Interviewer: What is the target?

Designer: A DUF3263 domain-containing protein from Microbacterium, or possibly one domain of it.

Interviewer: And where is the site? These are the starting sequences.

Target: MALSDRDRSILDFEARWPRHSASKEEAIRSELAVTPARYYQLLGRLVDDRDALAHDPLLLHRLRRQRDRRVRATAAEALSLGR

Starting binder: MSNRKYTKEEREQLLRNLKNFLRALKAYPVSTPTIQENIGMAEHQIAKLEKKEATDEEVAQMVKFLAEKKYTFLLMVMFNEDD

The two are predicted to dock like this:
Amino acid sequence: MALSDRDRSILDFEARWPRHSASKEEAIRSELAVTPARYYQLLGRLVDDRDALAHDPLLLHRLRRQRDRRVRATAAEALSLGR
Amino acid sequence: MSNRKYTKEEREQLLRNLKNFLRALKAYPVSTPTIQENIGMAEHQIAKLEKKEATDEEVAQMVKFLAEKKYTFLLMVMFNEDD
């Protein structure tokens, strides 16, 4: 089991604050000491992490459903940037 | 890393991608300080490209901005569940 303290804090925070808002952005900065952009990068890496799933299975199943639903509904269309 | 040169075609592609990102930011139903900041940055970069005033170094910075901010915006959209 190798979740860092920060990873656990990210997951526990998302469980308390599931919806993005100006208030959530403020809480991310004050409680987690990261930018909202960094927060979502870290959260995105945790979605497929097996230790994260073990830590909070209900949250991780929800996050994975949200990812799968978004992928089906939007498809990676015009927002991709060529390299 | 050495200075990269950008062709007219690459600059036009970047301009289209920035406009698509700006449209997505403005269409998001919740306004937050991060979203507003990204809107302002995208508008500034679009204007500079349209005036043909961006140096190759500035274009490189715009590519980095778009890659980083679009990715984190898409993650945020993903985890904020659609209906």

Designer: It is a mostly helical surface around the target's Glu25, Tyr40 and Arg70, bordered by a loop carrying Arg19 and His20. The binder, an 83-residue miniprotein, meets it mainly with its third helix and the start of its second. All structures and binding effects here come from prediction, not from laboratory measurement.

Interviewer: Each mutant is compared with the current lead, initially the starting binder. What about isoleucine in place of both Ser31 and Tyr71, with aspartate in place of Glu81?

Designer: Ser31 grazes the target's Ala22, Tyr71 has no lasting contact, and Glu81 brushes the target's Arg19, Gln66, Arg69 and Arg70. The result is a predicted loss. The mutant has no reliable placement, which such faint original contacts don't explain.

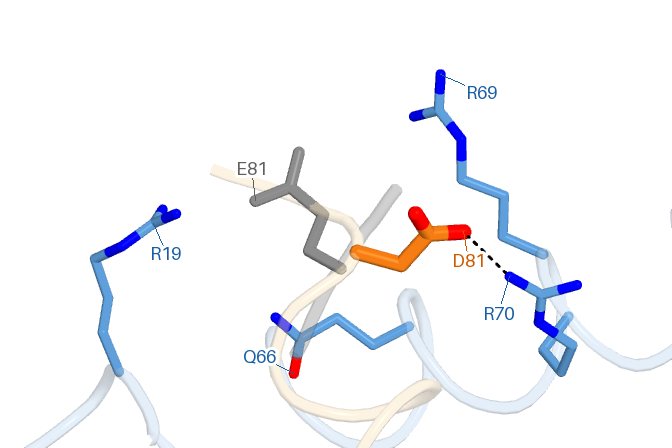
Aspartate in place of Glu81 near the target's Arg19, Gln66, Arg69 and Arg70, with the old side chain gray, the new one orange and target residues blue. The close-ups each come from a single predicted structure, whose polar contacts are dashed; the text goes by what most predictions agree on, which may be fewer bonds.

Interviewer: And aspartate in place of Leu66, histidine in place of Met78 and tyrosine in place of Phe79?

Designer: Leu66 has no regular partner, while Met78 rests on the target's Arg67 and Arg70. Phe79 nestles among the target's Tyr40, Leu43, Gly44, Val47 and Leu63, its backbone hydrogen-bonded to Gln66. This is a large predicted loss, with no trustworthy pose. All three substitutions add polarity, which could disturb the interface or the binder's fold.

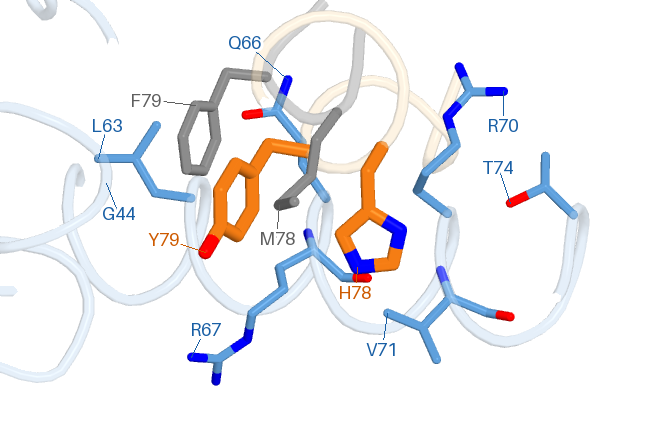
Tyrosine in place of Phe79 and histidine in place of Met78, overlaid on the earlier pose near the target's Leu63, Arg67 and Arg70.

Interviewer: What does alanine in place of Lys70 do?

Designer: The lysine lies against the target's Leu79 and hydrogen-bonds to its backbone. Removing it brings a predicted loss and an uncertain pose. Alanine can neither reach as far nor make that side-chain bond, which may be why.

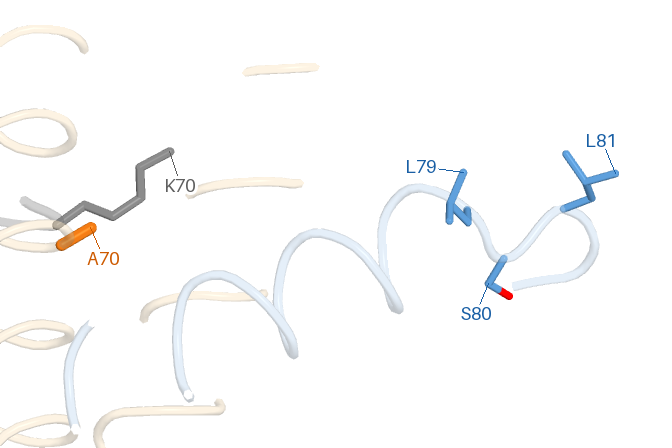
Alanine in place of Lys70, beside the target's Leu79, Ser80 and Leu81.

Interviewer: How about isoleucine in place of Thr32 and tryptophan in place of Met78?

Designer: Thr32 touches the target's Ser21 and Ala22 and hydrogen-bonds to Glu25. Met78 lies on the target's Arg67 and Arg70. The pair gives a predicted loss, without a dependable pose. Either the missing hydroxyl or the bulky new ring could be responsible.

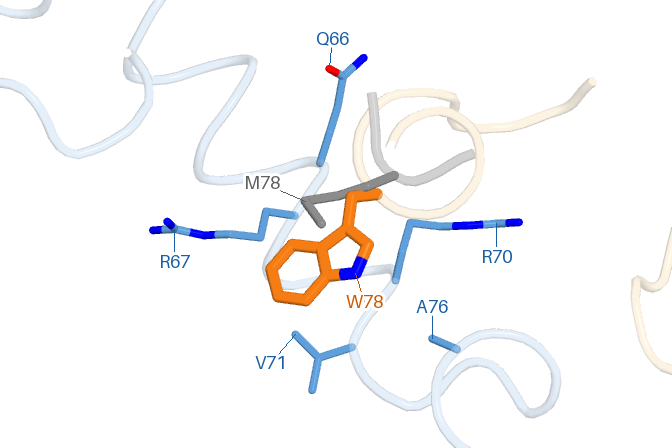
Tryptophan in place of Met78, near the target's Gln66, Arg67, Arg70 and Val71.

Interviewer: What about tyrosine in place of Phe79 alone?

Designer: Phe79 occupies the largely nonpolar pocket around the target's Leu43, Val47 and Leu63. Even alone, this substitution is a predicted loss, and the pose is doubtful. Tyrosine adds only a hydroxyl, which probably lacks room or a good partner there.

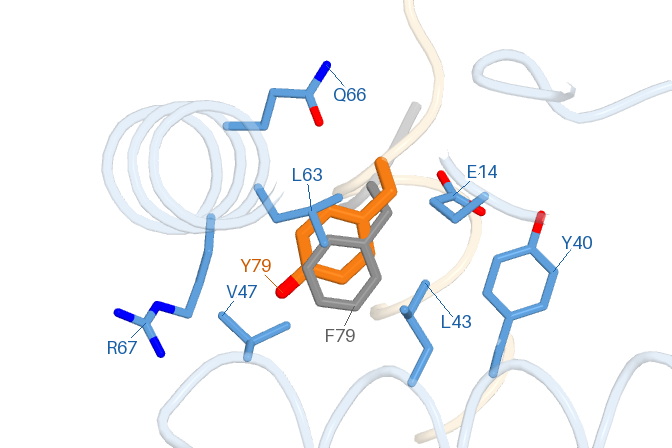
Tyrosine in place of Phe79, among the target's Tyr40, Leu43, Val47 and Leu63.

Interviewer: And tyrosine in place of Glu81?

Designer: That glutamate skims the target's Gln66 and the nearby arginines. A predicted loss follows, with no convincing placement. Negative charge may suit this positive patch, even without close contact.

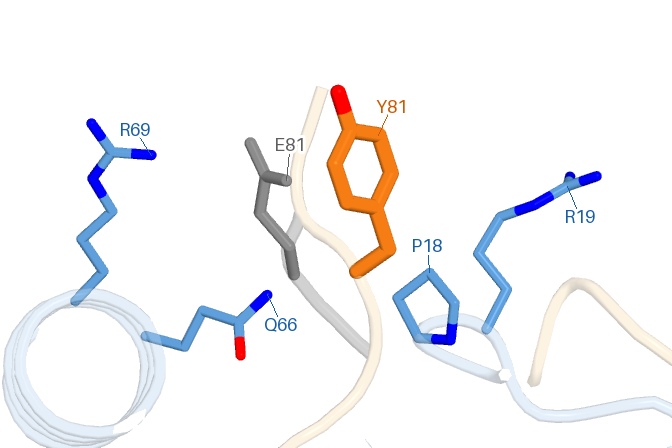
Tyrosine in place of Glu81, near the target's Pro18, Arg19, Gln66 and Arg69.

Interviewer: What happens with alanine in place of Met78 and serine in place of Asn80?

Designer: Met78 leans on the target's Arg67 and Arg70, and Asn80 both touches and hydrogen-bonds to the target's Arg19 and His20. Together the substitutions yield a large predicted gain, so this becomes the current lead. Ala78 still meets Arg70, and Ser80 keeps the bonds to Arg19 and the His20 backbone. The binder's Thr32, Thr72 and Leu74 pick up the target's His20, Tyr40 and Arg70 respectively, though some other packing goes. Smaller side chains may let the helix settle better, but this mutant can't apportion the credit.

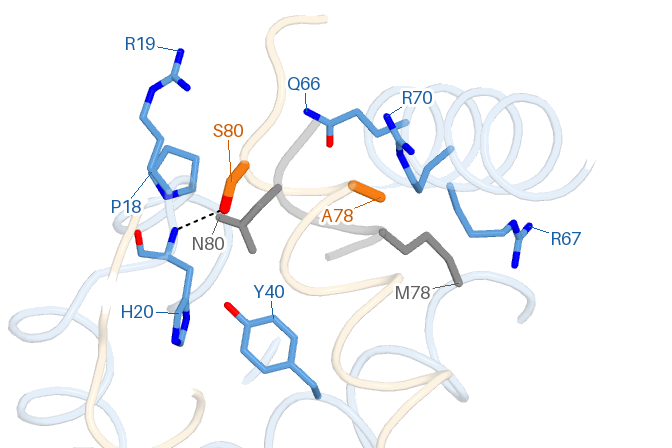
Serine in place of Asn80 and alanine in place of Met78, with the target's Arg19, His20, Arg67 and Arg70.

Interviewer: What about serine in place of Thr55?

Designer: Thr55 sits in a binder loop with no persistent target contact. The prediction is essentially unchanged, as is the current lead. Serine makes no contact either, so the missing methyl seems to matter little.

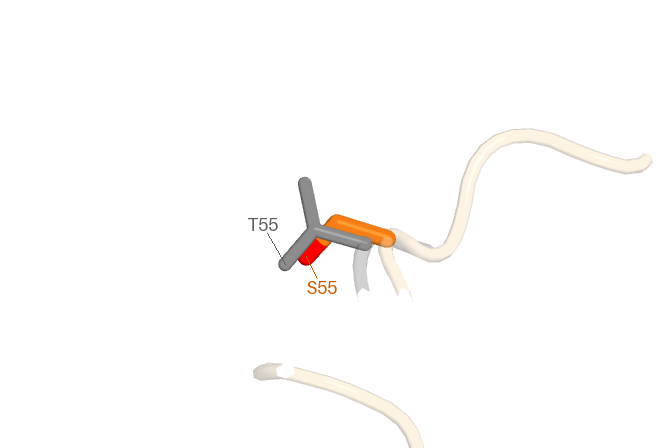
Serine in place of Thr55, with no target residue close enough to draw.

Interviewer: And valine in place of Glu68 with tyrosine in place of Leu74?

Designer: Glu68 just reaches the target's Gln41, and Leu74 rests on the target's Arg70 and Val71. They come out as a predicted loss. Val68 remains marginal, while Tyr74 keeps Arg70 and hydrogen-bonds to the Val71 backbone. However, the binder's Thr72 leaves the target's Tyr40, and its Leu75 leaves Arg67. The new bond may not repay that lost packing.

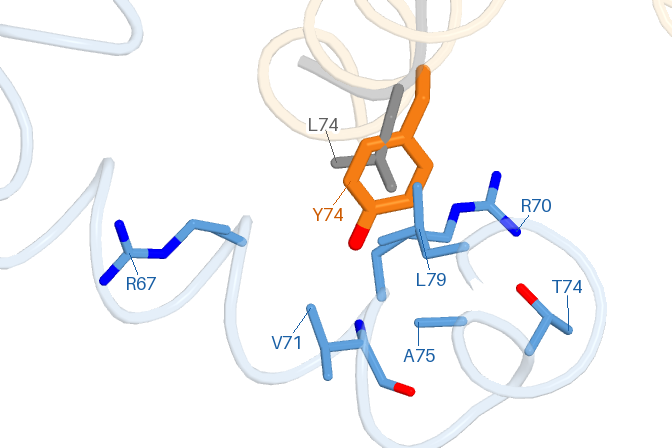
Tyrosine in place of Leu74, near the target's Arg67, Arg70 and Val71.

Interviewer: How does threonine in place of Ser80 fare?

Designer: Ser80 hydrogen-bonds to the target's Arg19 and the backbone of His20. The predicted loss is large, and no credible pose emerges. Threonine keeps the hydroxyl, so its branching methyl is the likely problem, perhaps crowding the target's loop or straining the end of the binder's helix.

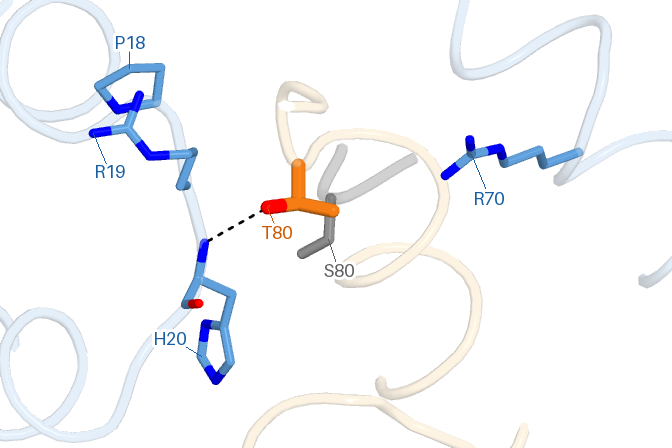
Threonine in place of Ser80, beside the target's Pro18, Arg19 and His20.

Interviewer: What about valine in place of Thr72?

Designer: Thr72 sits against the target's Tyr40 and Gln41. Here there is a predicted gain, and valine joins the current lead. Val72 shifts to the target's Ala37, while the binder's Leu75 trades the target's Arg67 for Tyr40. Valine has threonine's shape with a methyl for the hydroxyl, which probably suits this nonpolar spot.

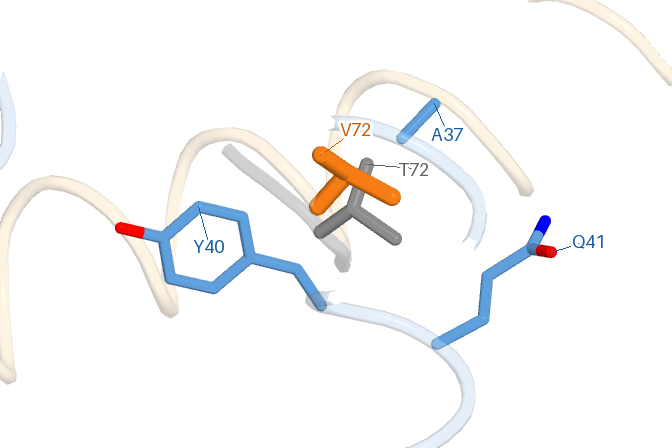
Valine in place of Thr72, with the target's Ala37, Tyr40 and Gln41.

Interviewer: And tyrosine in place of Gln45, alanine in place of Lys69 and isoleucine in place of Met76?

Designer: Gln45 has no stable contact, Lys69 grazes the target's Ala37, and Met76 lies against the target's His20 and Tyr40. The set earns a predicted gain, and all three enter the current lead. Tyr45 and Ala69 stay clear of the target, Ile76 keeps methionine's partners, and the binder's Phe79 gains packing against the target's Gln66. The stiffer isoleucine may fit those rings better, but the other substitutions could be helping through the fold.

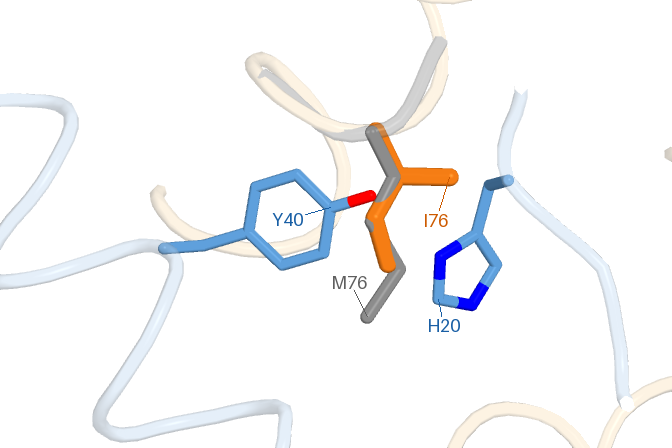
Isoleucine in place of Met76, beside the target's His20 and Tyr40.

Interviewer: What about leucine in place of Pro33 with threonine in place of Ser80?

Designer: Pro33 rests on the target's Ala22, and Ser80 bonds to the target's His20 backbone. This mutant suffers a large predicted loss. Leu33 only brushes the target's Glu25 and Arg29. Thr80 keeps its bond, but the binder's Leu74 leaves the target's Arg70, and its Glu81 and Asp82 lose backbone bonds to Gln66 and Arg69. Threonine may be displacing the tail, though leucine could contribute too.

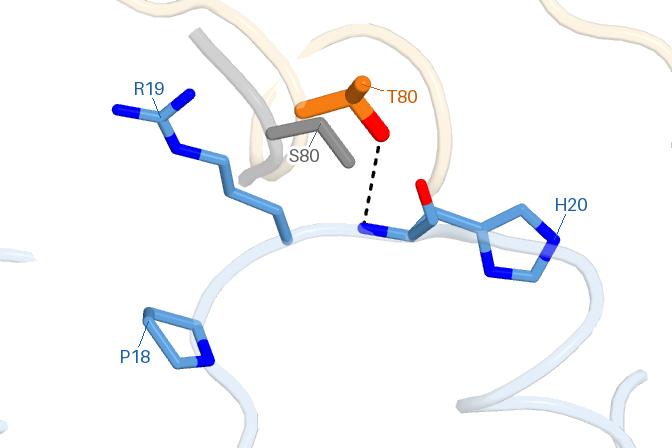
Threonine in place of Ser80, near the target's Pro18, Arg19 and His20.

Interviewer: And threonine in place of Tyr71?

Designer: Tyr71 lightly touches the target's Gln41, Gly44 and Arg45. Replacing it is a predicted loss. Thr71 makes no lasting contact, and the binder's Val72 loses the contact it now has with the target's Tyr40. The ring may help position its neighbors, or a branched residue may suit this helix less.

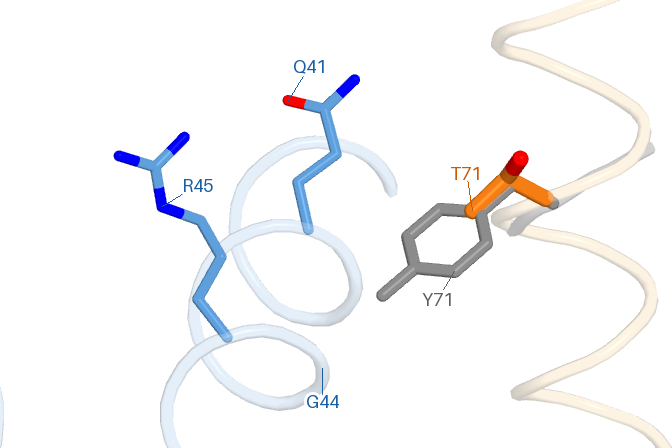
Threonine in place of Tyr71, near the target's Gln41, Gly44 and Arg45.

Interviewer: How about tyrosine in place of Ile35, isoleucine in place of Val72 and phenylalanine in place of Leu75?

Designer: Ile35 skims the target's His20 and Glu25. Val72 and Leu75 both press on the target's Tyr40, with Val72 also on Ala37. A large predicted loss results, leaving the placement unresolved. Every substitution adds bulk, so crowding is plausible, but none can be singled out.

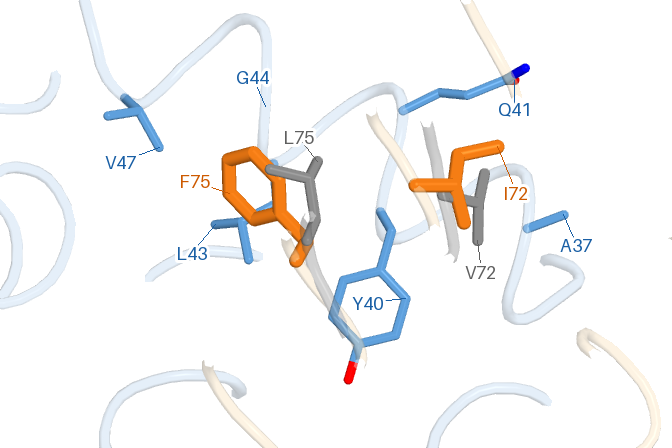
Phenylalanine in place of Leu75 and isoleucine in place of Val72, near the target's Ala37, Tyr40 and Gly44.

Interviewer: What about proline in place of Ser31, methionine in place of Leu74 and leucine in place of Phe79?

Designer: Ser31 grazes the target's Ala22, Leu74 lies on the target's Arg70, and Phe79 fills the pocket. The combination is a large predicted loss. Pro31 and Met74 hold no contacts. Leu79 keeps the target's Leu43, Val47 and Leu63 but misses Tyr40, Gln66 and Arg67, and contacts elsewhere rearrange. Leucine may underfill the pocket, though the other substitutions could share the blame.

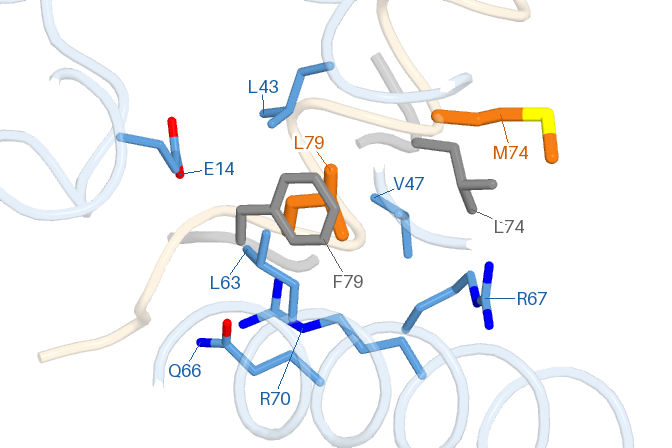
Leucine in place of Phe79 and methionine in place of Leu74, with the target's Leu43, Val47, Leu63 and Arg70.

Interviewer: And methionine in place of Ala78, restoring the original residue?

Designer: Ala78 sits against the target's Arg70. Reverting it causes a large predicted loss. Methionine adds the target's Arg67, and new contacts appear elsewhere, but the binder's Val72 and Phe79 lose the target's Tyr40, and its Leu74 loses Arg70. The longer side chain seems to push the helix out of position. This lone substitution shows that alanine itself matters to the current lead's predicted binding.

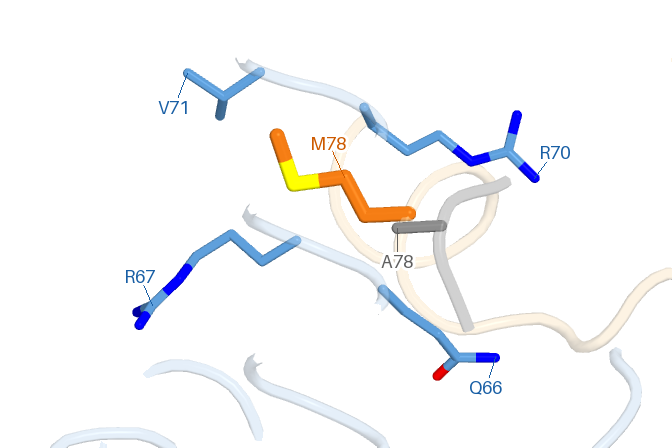
Methionine in place of Ala78, near the target's Gln66, Arg67, Arg70 and Val71.

Interviewer: What about isoleucine in place of Ala78 with threonine in place of Asp83?

Designer: Ala78 touches the target's Arg70, while Asp83 rests on the target's Arg62 and forms a salt bridge with Arg65. The prediction shows a large loss. Ile78 meets the target's Arg67 and Val71 and makes a backbone bond to Arg70, and Thr83 moves to Arg19. The binder's Leu74 and Val77 leave Arg70, and its Phe79 leaves Tyr40. That resembles the shift with methionine, suggesting bulk again, but the vanished salt bridge may also count.

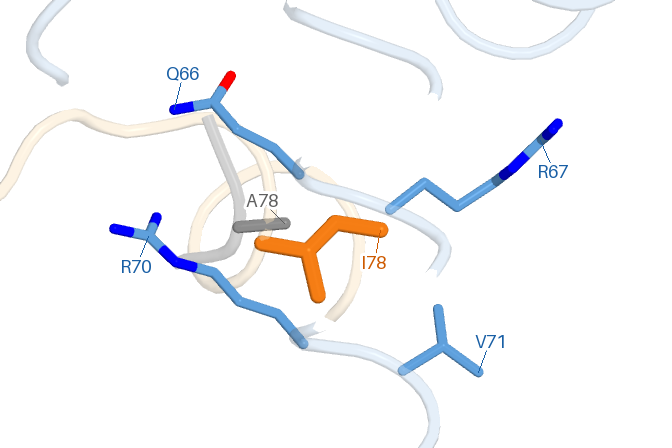
Isoleucine in place of Ala78, near the target's Gln66, Arg67, Arg70 and Val71.

Interviewer: And alanine in place of both Val30 and Pro33, with phenylalanine in place of Glu81?

Designer: Val30 brushes the target's His20 and Ser21, and Pro33 sits on Ala22. Glu81 now has a salt bridge with the target's Arg70 and a backbone bond to Gln66. This ends in a predicted loss. Ala33 makes a backbone bond to the target's Glu25, but Ala30 and Phe81 have no regular partners. The binder's Asp82 shifts, and its Asp83 releases the target's Arg62 and Arg65. Lost charge pairing is a plausible cause, though it isn't isolated.

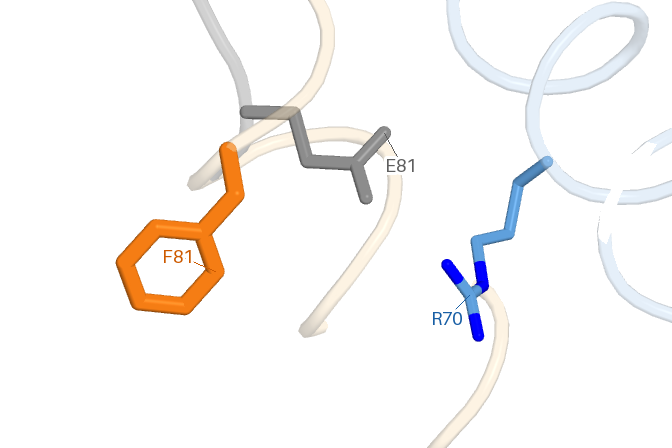
Phenylalanine in place of Glu81, with the target's Arg70.

Interviewer: Which design is best overall?

Designer: The current lead, carrying Tyr45, Ala69, Val72, Ile76, Ala78 and Ser80. It shows a large predicted gain over the start, and its interface is modelled with confidence.

Final binder: MSNRKYTKEEREQLLRNLKNFLRALKAYPVSTPTIQENIGMAEHYIAKLEKKEATDEEVAQMVKFLAEAKYVFLLIVAFSEDD

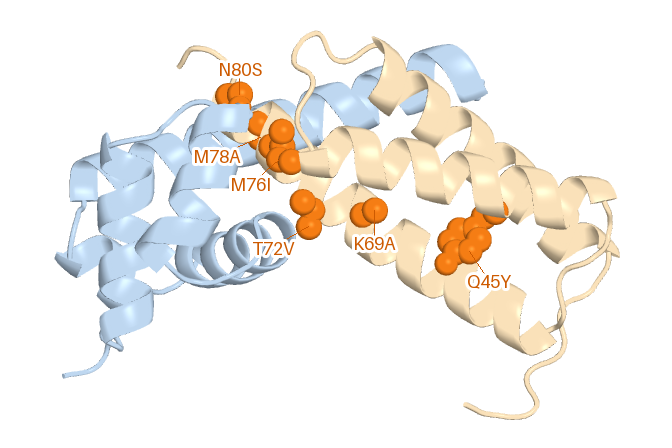
The final complex, with the target pale blue, the binder pale orange and side chains that differ from the start as orange spheres.

Interviewer: What does this target want from a binder?

Designer: The predictions favor phenylalanine at binder position 79, filling the pocket formed by the target's Tyr40, Leu43, Val47 and Leu63. On either side they favor small residues: Ala78 against the target's Arg70, and Ser80 bonded to the target's His20 backbone.

Around these, they favor medium-sized nonpolar side chains, with the binder's Val72, Leu75 and Ile76 on the target's Tyr40, and its Leu74 and Val77 on Arg70. Polar contacts hold the edges. The binder's Thr32 and Thr34 hydrogen-bond to the target's Glu25, with Pro33 resting on Ala22, while its acidic Glu81 and Asp83 pair with the target's Arg70 and Arg65. The binder's Tyr71 also seems worth keeping despite its light contact.

The predictions argue against bulk at binder position 78, threonine at 80, a ring hydroxyl at 79 and an aromatic residue at 81. A longer side chain that reaches more of the target can still weaken predicted binding, probably by unseating its neighbors.